Mutating a nanobody against a Methyloligella DUF1491 protein

The target is a DUF1491 domain-containing protein from Methyloligella: MTRLKSELWVRAYMWRLEGEGVPTVIVRRGNTEAGAIYILINRLDRTVRLFGPAPAGLAEAAGERSFVALFEGRFVPEIDANERLMREAEFDPDLWVVEAEDRAGRHFLEDWLADDAGF

The starting nanobody, numbered sequentially along the chain rather than by an antibody scheme: QVQLVESGGGLVQAGGSLRLSCAASGFTFPPVRMRWYRQAPGKEREWVAAIITIIDYIYYADSVKGRFTISRDNAKNTVYLQMNSLKPEDTAVYYCNVITIGDDFPEEQYWGQGTQVTVSA

The two are predicted to dock like this:
């Protein structure tokens, strides 16, 4: 297996953000091996940006996990992102949700974005 | 059976440099995170530098940014801390810390014995 297990990737992301002084929390634990990973960036103004796994046709490098921004990369009301995640979880109960809190809206996903994340 | 051996500490004048090494052996599962901590007498142990080996990400405490550099020799399971522009405030015992994660996913944490760094004014 050339891709990190989902839980390892989540732990690594949270450790990286810890090192940058950005609090994170696991909102929903998913499947440890291959669960899809969603990232919420909370600006602490009741809006969030949501990233999820890149579609298979958009993924670039073998063995790398890729993300795209949902909602065309906009910060949206938290309730809208949560409703979208509830629908995703109904379809895929194995998904992970990790939330980062940063007033500047930094996501730290540059190395894993598919293309330029649509915007 | 897991062993972490720090070396490279010593006495140095302010403004000087030291290179610490941590040789790691005996792990069943490869390290996923390797860190340096330090503890001055009468103070709490504090984090200094880290490398998240599974994503090749390096980060530092603000107090050492630009002066300290963490690196790794993947072939030898050895992590280094290059310490430049040393200050008396850097005087401490420096500890190597390693985290592994196994197949059943319990995280295990290991500490070395420490190496003394003393920076004279």
């Amino acid at each position: 297996m050339t891709r990190l297990k989902s839980e390892l990737w989540v732990r690594a992301y949270m450790w990286r953000l810890e090192g940058e002084g950005v609090p994170t929390v696991i909102v929903r634990r998913g499947n440890t091996e291959a669960g899809a990973i969603y990232i919420l960036i909370n600006r602490l103004d009741r809006t969030v940006r949501l990233f999820g796994p890149a579609p298979a046709g958009l993924a670039e490098a073998a063995g790398e996990r890729s993300f795209v921004a949902l909602f065309e990369g906009r910060f949206v009301p938290e309730i809208d992102a949560n409703e979208r995640l509830m629908r995703e979880a109904e379809f895929d109960p194995d998904l992970w949700v990790v939330e980062a809190e940063d007033r500047a809206g930094r996501h730290f996903l540059e190395d894993w974005l598919a293309d330029d994340a649509g915007f | 059976q897991v062993q972490l051996v720090e070396s490279g500490g010593g006495l140095v004048q302010a403004g000087g440099s030291l290179r610490l090494s941590c040789a790691a052996s005996g792990f069943t599962f490869p390290p996923v995170r390797m860190r340096w901590y330090r503890q001055a007498p009468g103070k709490e142990r504090e984090w200094v530098a880290a490398i998240i080996t599974i994503i090749d990400y390096i980060y530092y405490a603000d107090s050492v940014k630009g002066r300290f550099t963490i690196s790794r020799d993947n072939a030898k399971n050895t992590v280094y801390l290059q310490m430049n522009s040393l200050k008396p405030e850097d005087t401490a015992v420096y500890y190597c810390n390693v985290i592994t994660i196994g197949d059943d996913f319990p995280e295990e944490q290991y500490w070395g014995q420490g190496t003394q760094v003393t920076v004279s004014a």

Every structure here, and every gain or loss in affinity, was computed rather than measured.

1. The first round tried Y57D/I101F/F105Y across CDR2 and CDR3. The starting nanobody had no reliable binding position, so the old residues had no assignable contacts. Predicted affinity decreased. The variant could not be placed confidently either, leaving the cause unclear, and the start remained the working design.

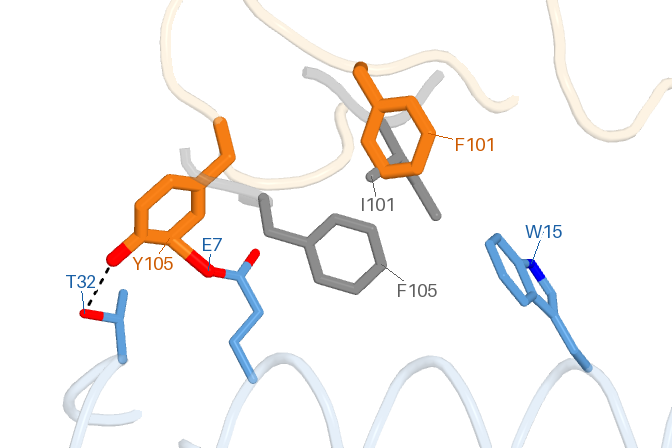
I101F and F105Y with the old binder laid onto the new pose, showing old side chains in gray, new ones in orange and target E7, W15 and T32 in blue. Throughout, dashed lines are the polar contacts of just the one model drawn; the discussion ignores those that don't recur across predictions.

2. P106E replaced a CDR3 proline, again with no known contacts. Predicted affinity increased, and this became the working design, now with a defined position on the target. E106 made no consistent contact itself. Removing proline's backbone constraint may have let the loop seat its neighbors, F105 and E107.

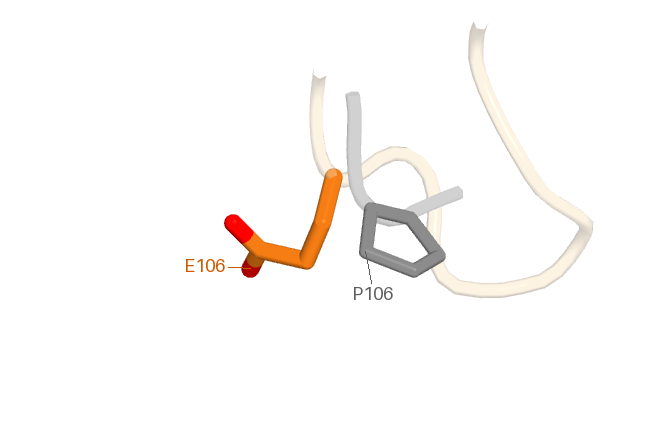
P106E, with no target residue near enough to draw.

3. F105E changed a CDR3 ring that lay against target K5, E7, L8 and T32, with a backbone hydrogen bond to target R11. The mutation was expected to reduce affinity and was dropped. Glutamate kept the backbone bond and added a hydrogen bond to T32, but lost K5 and L8 and sat close to the like-charged E7. Poorer packing and repulsion probably outweighed the new bond.

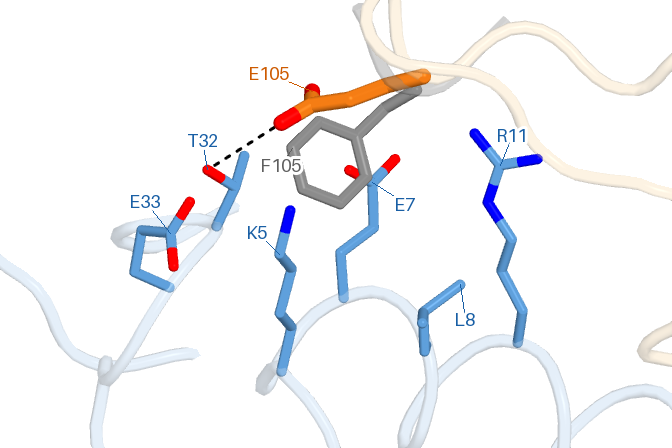
F105E among target K5, E7, L8, R11 and T32.

4. Y59F/F105Y removed a hydroxyl from the CDR2 tyrosine resting on target G19 and added one to the ring beside target E7 and L8. Predicted affinity decreased sharply, so neither was kept. No dependable binding mode remained to show which of these conservative swaps was responsible.

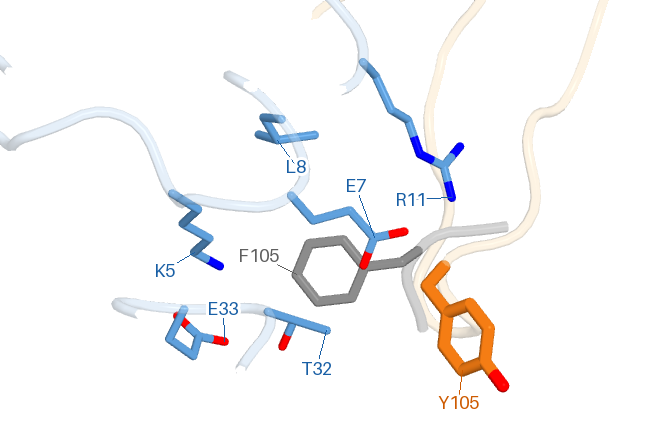
F105Y laid onto the earlier design's pose, near target K5, E7, L8 and T32.

5. Next came V32T/I55K/Y57F. In the binder, V32 touched target W15, I55 touched target A12 and W112, and Y57 lay along target R16 while hydrogen bonding to E20. The set was expected to reduce affinity greatly and was discarded. The model could no longer place the nanobody. Putting polar or charged groups into two hydrophobic contacts was a plausible cause, though the lost hydroxyl could also have mattered.

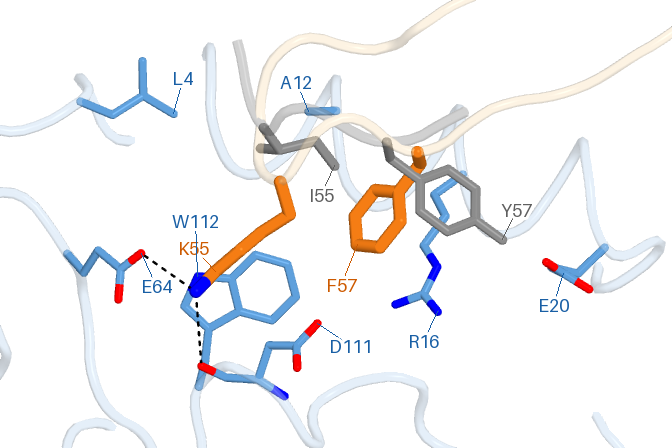
I55K and Y57F with target A12, R16, E20 and W112.

6. Y59P altered only the residue lying over target G19. A large decrease in predicted affinity followed, and the tyrosine stayed. The variant had no reliable pose. Proline lacks a backbone NH and fits poorly in most β-strands, so it may have distorted the end of CDR2 as well as removing the ring.

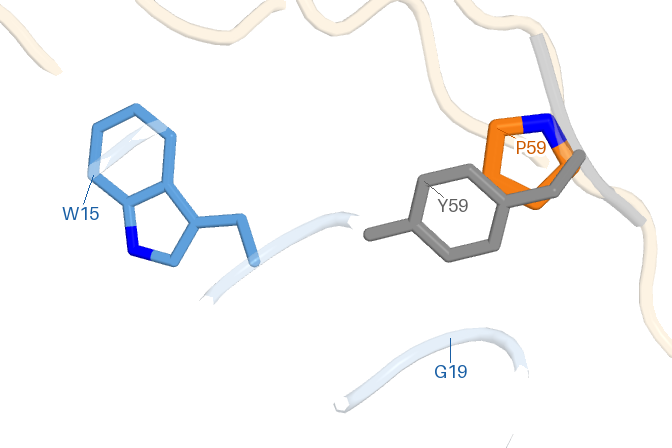
Y59P laid onto the earlier design's pose, beside target W15 and G19.

7. Y57K/Y59R put positive charges in place of the tyrosines contacting target R16, E20 and G19. The pair was expected to reduce affinity substantially and was rejected. Its placement was uncertain. Although target E18 and E20 might seem attractive partners, both new side chains would also have been close to the positive R16.

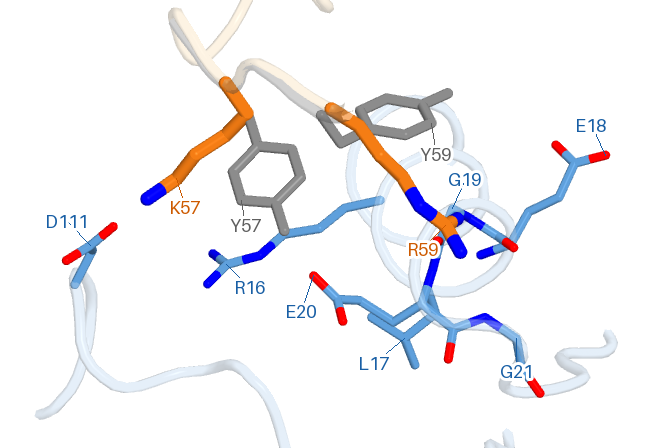
Y57K and Y59R laid onto the earlier design's pose, around target R16, E18, G19 and E20.

8. Y57K/Y59D/E107L changed the same two tyrosines and the CDR3 glutamate that formed a salt bridge with target R11. Predicted affinity fell steeply, leaving the working design unchanged. No trustworthy complex emerged. Leucine could not have kept the salt bridge, but that cost could not be separated from the two new CDR2 charges.

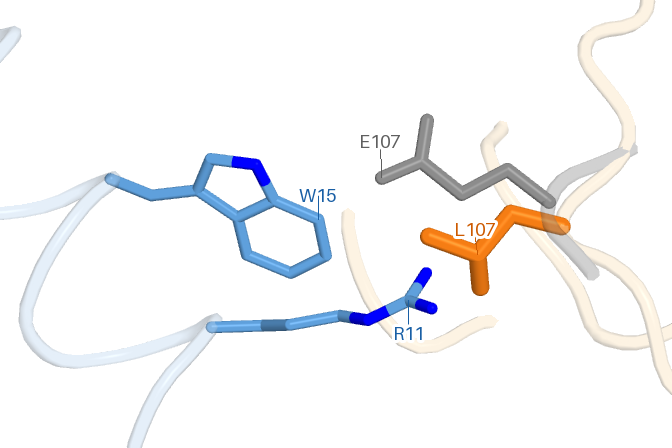
E107L laid onto the earlier design's pose, with target R11 and W15.

9. F105D returned to the ring that covered target K5, E7, L8 and T32. Predicted affinity decreased, and phenylalanine was retained. Aspartate formed a salt bridge with target K5 and preserved the backbone bond to R11, but lost L8 and T32 and approached E7's negative charge. As with glutamate, a new polar interaction apparently could not repay the loss of a broad hydrophobic surface.

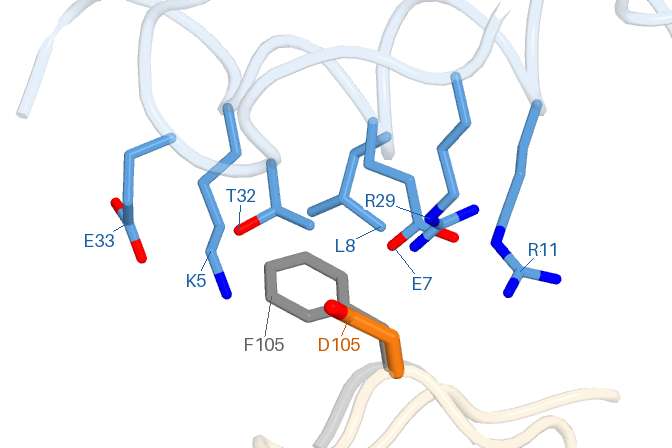
F105D among target K5, E7, L8, R11 and T32.

10. In Y57L/I101M, the binder gave up the tyrosine contacting target R16 and E20 and an isoleucine nestled among target L8, R11 and W15. This was expected to reduce affinity markedly and went no further. Without a settled pose, the reason was uncertain; flexible methionine may have filled that site less well than a compact, branched side chain.

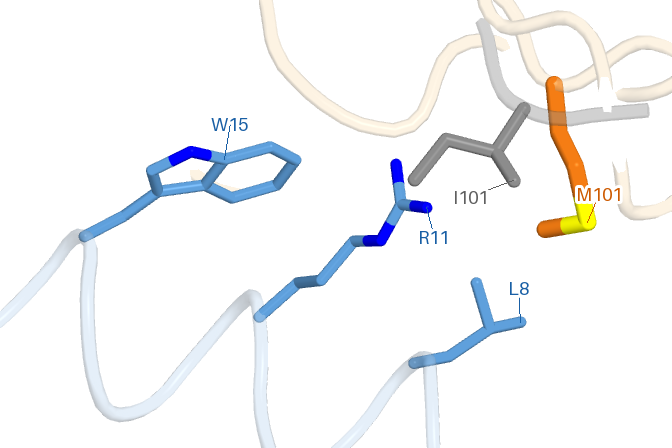
I101M laid onto the earlier design's pose, with target L8, R11 and W15.

11. I54M/Y59I changed the CDR2 isoleucine touching target L4, L8 and A12, along with the tyrosine over target G19. Predicted affinity dropped a long way, and the pair was set aside. The binding position became unclear. Methionine might have fitted the aliphatic patch poorly, but neither mutation was tested alone.

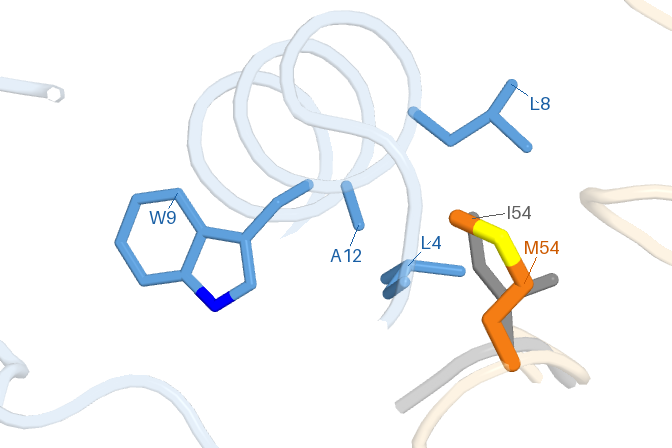
I54M laid onto the earlier design's pose, by target L4, L8, W9 and A12.

12. I54Y/I55V/Y57S reshaped three CDR2 residues that together covered target L4, L8, A12, W112, R16 and E20. The result was a large decrease in predicted affinity, and none was kept. The nanobody had no convincing placement. Tyrosine could have crowded the target helix, while the two smaller residues may have left gaps.

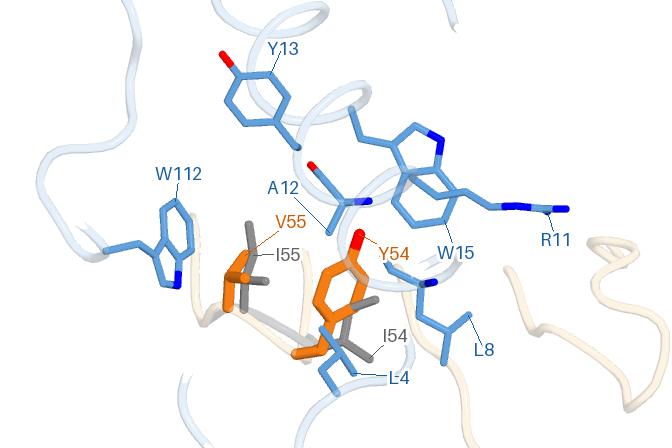
I54Y and I55V laid onto the earlier design's pose, near target L4, L8, A12 and W112.

13. F105H/E107L altered both the ring against target L8 and the salt bridge partner of target R11. Together they were expected to reduce affinity severely, so the round 2 design stood. No pose was well supported. A more polar ring and a missing charge could each have loosened CDR3's hold.

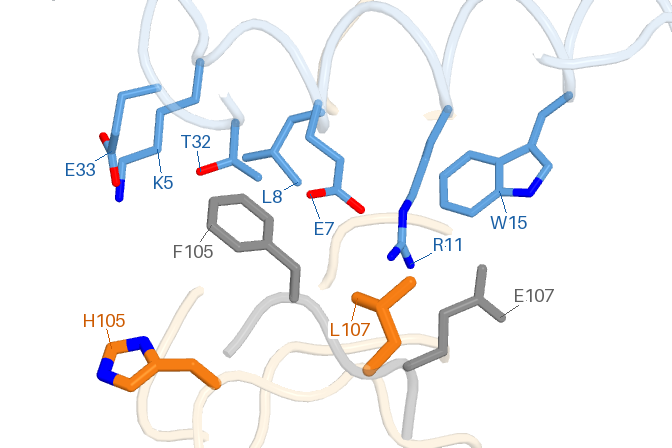
F105H and E107L laid onto the earlier design's pose, with target E7, L8, R11 and T32.

14. I99L/G102D/D103R changed three CDR3 residues, of which only I99 consistently touched the target, at W15. Predicted affinity increased, and all three entered the working design. L99 still contacted W15, while D102 and R103 had no steady partners. Elsewhere, binder R35 replaced R33 in a salt bridge with target E18, and framework W47 gained contact with target G19. This suggested a small reseating of the nanobody, attributable to no single mutation.

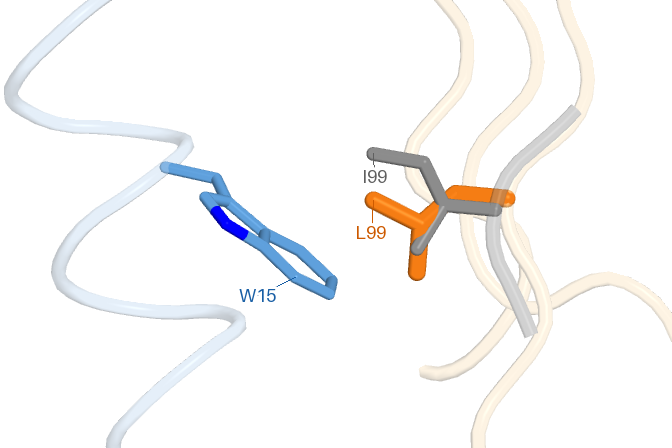
I99L beside target W15.

15. R33M/Y59I/Q109E replaced a CDR1 arginine lying on target W15, the tyrosine on target G19 and a glutamine with no regular contact. The combination was expected to reduce affinity and was not adopted. M33 kept W15, I59 reached target R16 as well as G19, and E109 found no partner. However, the binder's new R35 salt bridge and W47 contact both disappeared, which may explain the decrease.

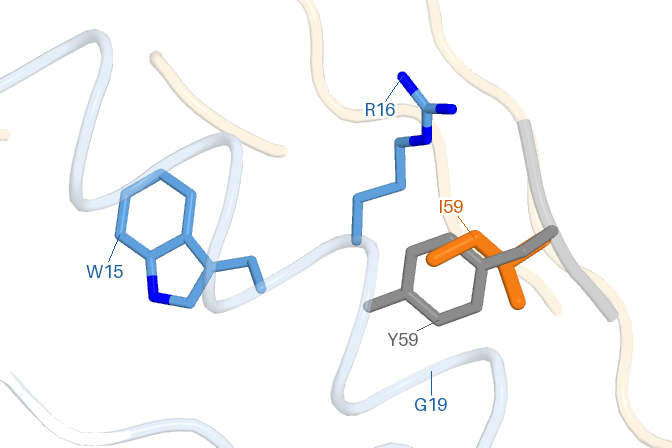
Y59I with target W15, R16 and G19.

16. Y57A/Y59I removed both CDR2 tyrosines, one contacting target R16 and E20 and the other G19. This was expected to enhance affinity, and it became the working design. A57 still touched R16 without the E20 hydrogen bond, and I59 covered both R16 and G19. Smaller nonpolar side chains may have let this edge fit more closely. The result also suggested that the hydrogen bond was dispensable, and that Y59I had not necessarily caused the losses in rounds 11 and 15.

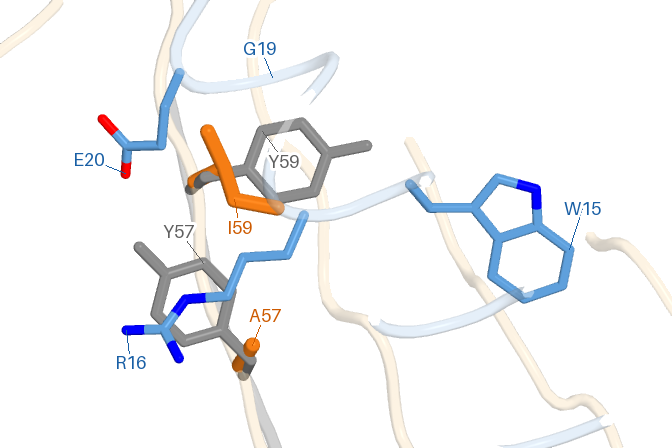
Y57A and Y59I near target W15, R16, G19 and E20.

17. L99I restored the original residue at a position packed against target W15. Predicted affinity decreased dramatically, so leucine stayed. The variant lost its defined pose, although earlier designs had accommodated isoleucine there. This single change showed that leucine mattered in the current background, perhaps because its branch point, one carbon farther from the backbone, better suited the tryptophan or the loop's shape.

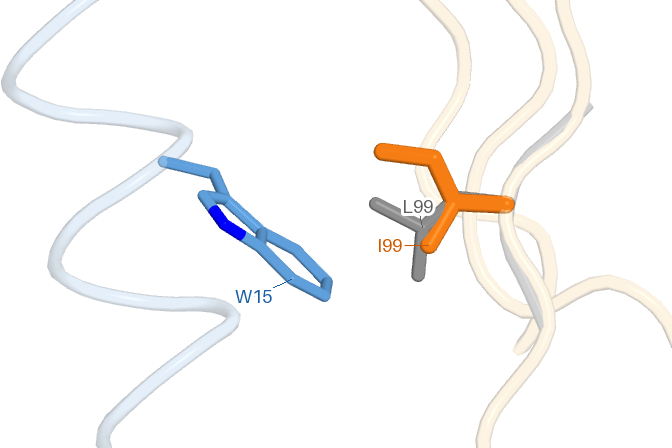
L99I laid onto the earlier design's pose, next to target W15.

18. F29D/R103D/Q109E made three binder positions acidic, none of which had lasting target contacts. Predicted affinity increased, and the set was carried forward, returning position 103 to its original aspartate. The new residues made no steady contacts either, so direct interactions did not explain the gain. Loop conformation or longer-range electrostatics might have contributed.

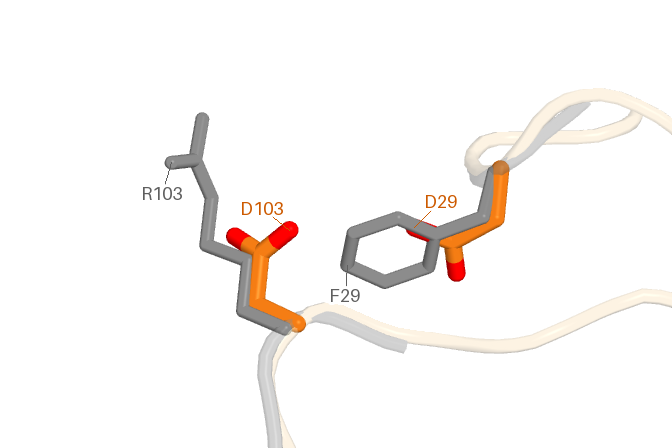
F29D and R103D, with no target residue within drawing range.

19. V32Y enlarged the binder's CDR1 valine against target W15. It was expected to reduce affinity considerably and was rejected. The model gave no reliable pose. A tyrosine was probably too bulky for a spot where several binder side chains already surrounded the tryptophan.

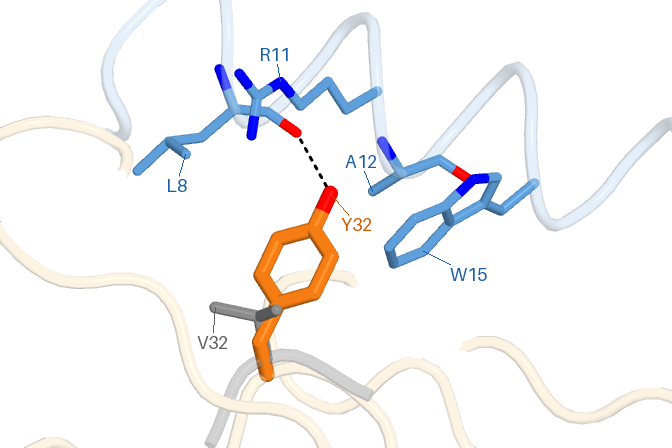
V32Y with target L8, R11, A12 and W15.

The best design overall came from round 18 and carried F29D/Y57A/Y59I/I99L/G102D/P106E/Q109E. Its predicted affinity was far higher than the start's, though its interface was modelled with only moderate confidence.

Its sequence: QVQLVESGGGLVQAGGSLRLSCAASGFTDPPVRMRWYRQAPGKEREWVAAIITIIDAIIYADSVKGRFTISRDNAKNTVYLQMNSLKPEDTAVYYCNVLTIDDDFEEEEYWGQGTQVTVSA

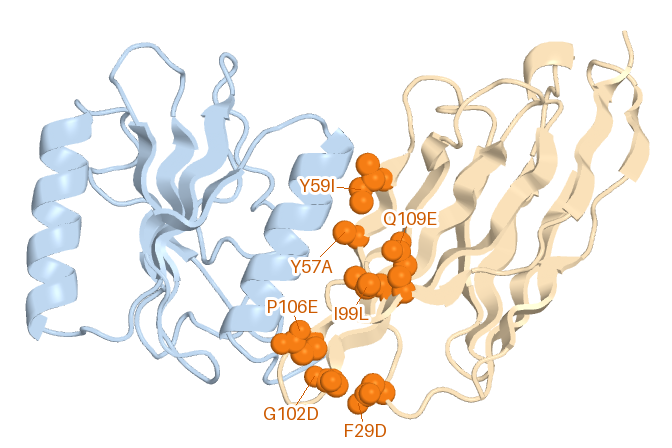
The final complex, with the target pale blue, the binder pale orange and side chains differing from the start as orange spheres.

The predictions favored a close hydrophobic fit along the target helix running from E7 to E20. Target W15 was central, surrounded by binder V32, R33, I52, L99 and I101, with a small side chain preferred at 32 and leucine over isoleucine at 99. Binder I54 and I55 covered target L4, L8, A12 and W112, and F105 supplied an aromatic surface beside target L8. Over target R16 and G19, the compact pair A57 and I59 was preferred, with binder W47 alongside. Two salt bridges flanked this core, from binder E107 to target R11 and from binder R35 to target E18.

The models argued against acids at binder position 105, proline at 59 and a bulky ring at 32. Combinations that put charges at 55, 57 or 59, replaced I54 or I101, or removed E107 also fared poorly, though individual blame was uncertain. Acidic residues were best placed at loop positions outside the direct contacts, where they featured in three of the predicted gains.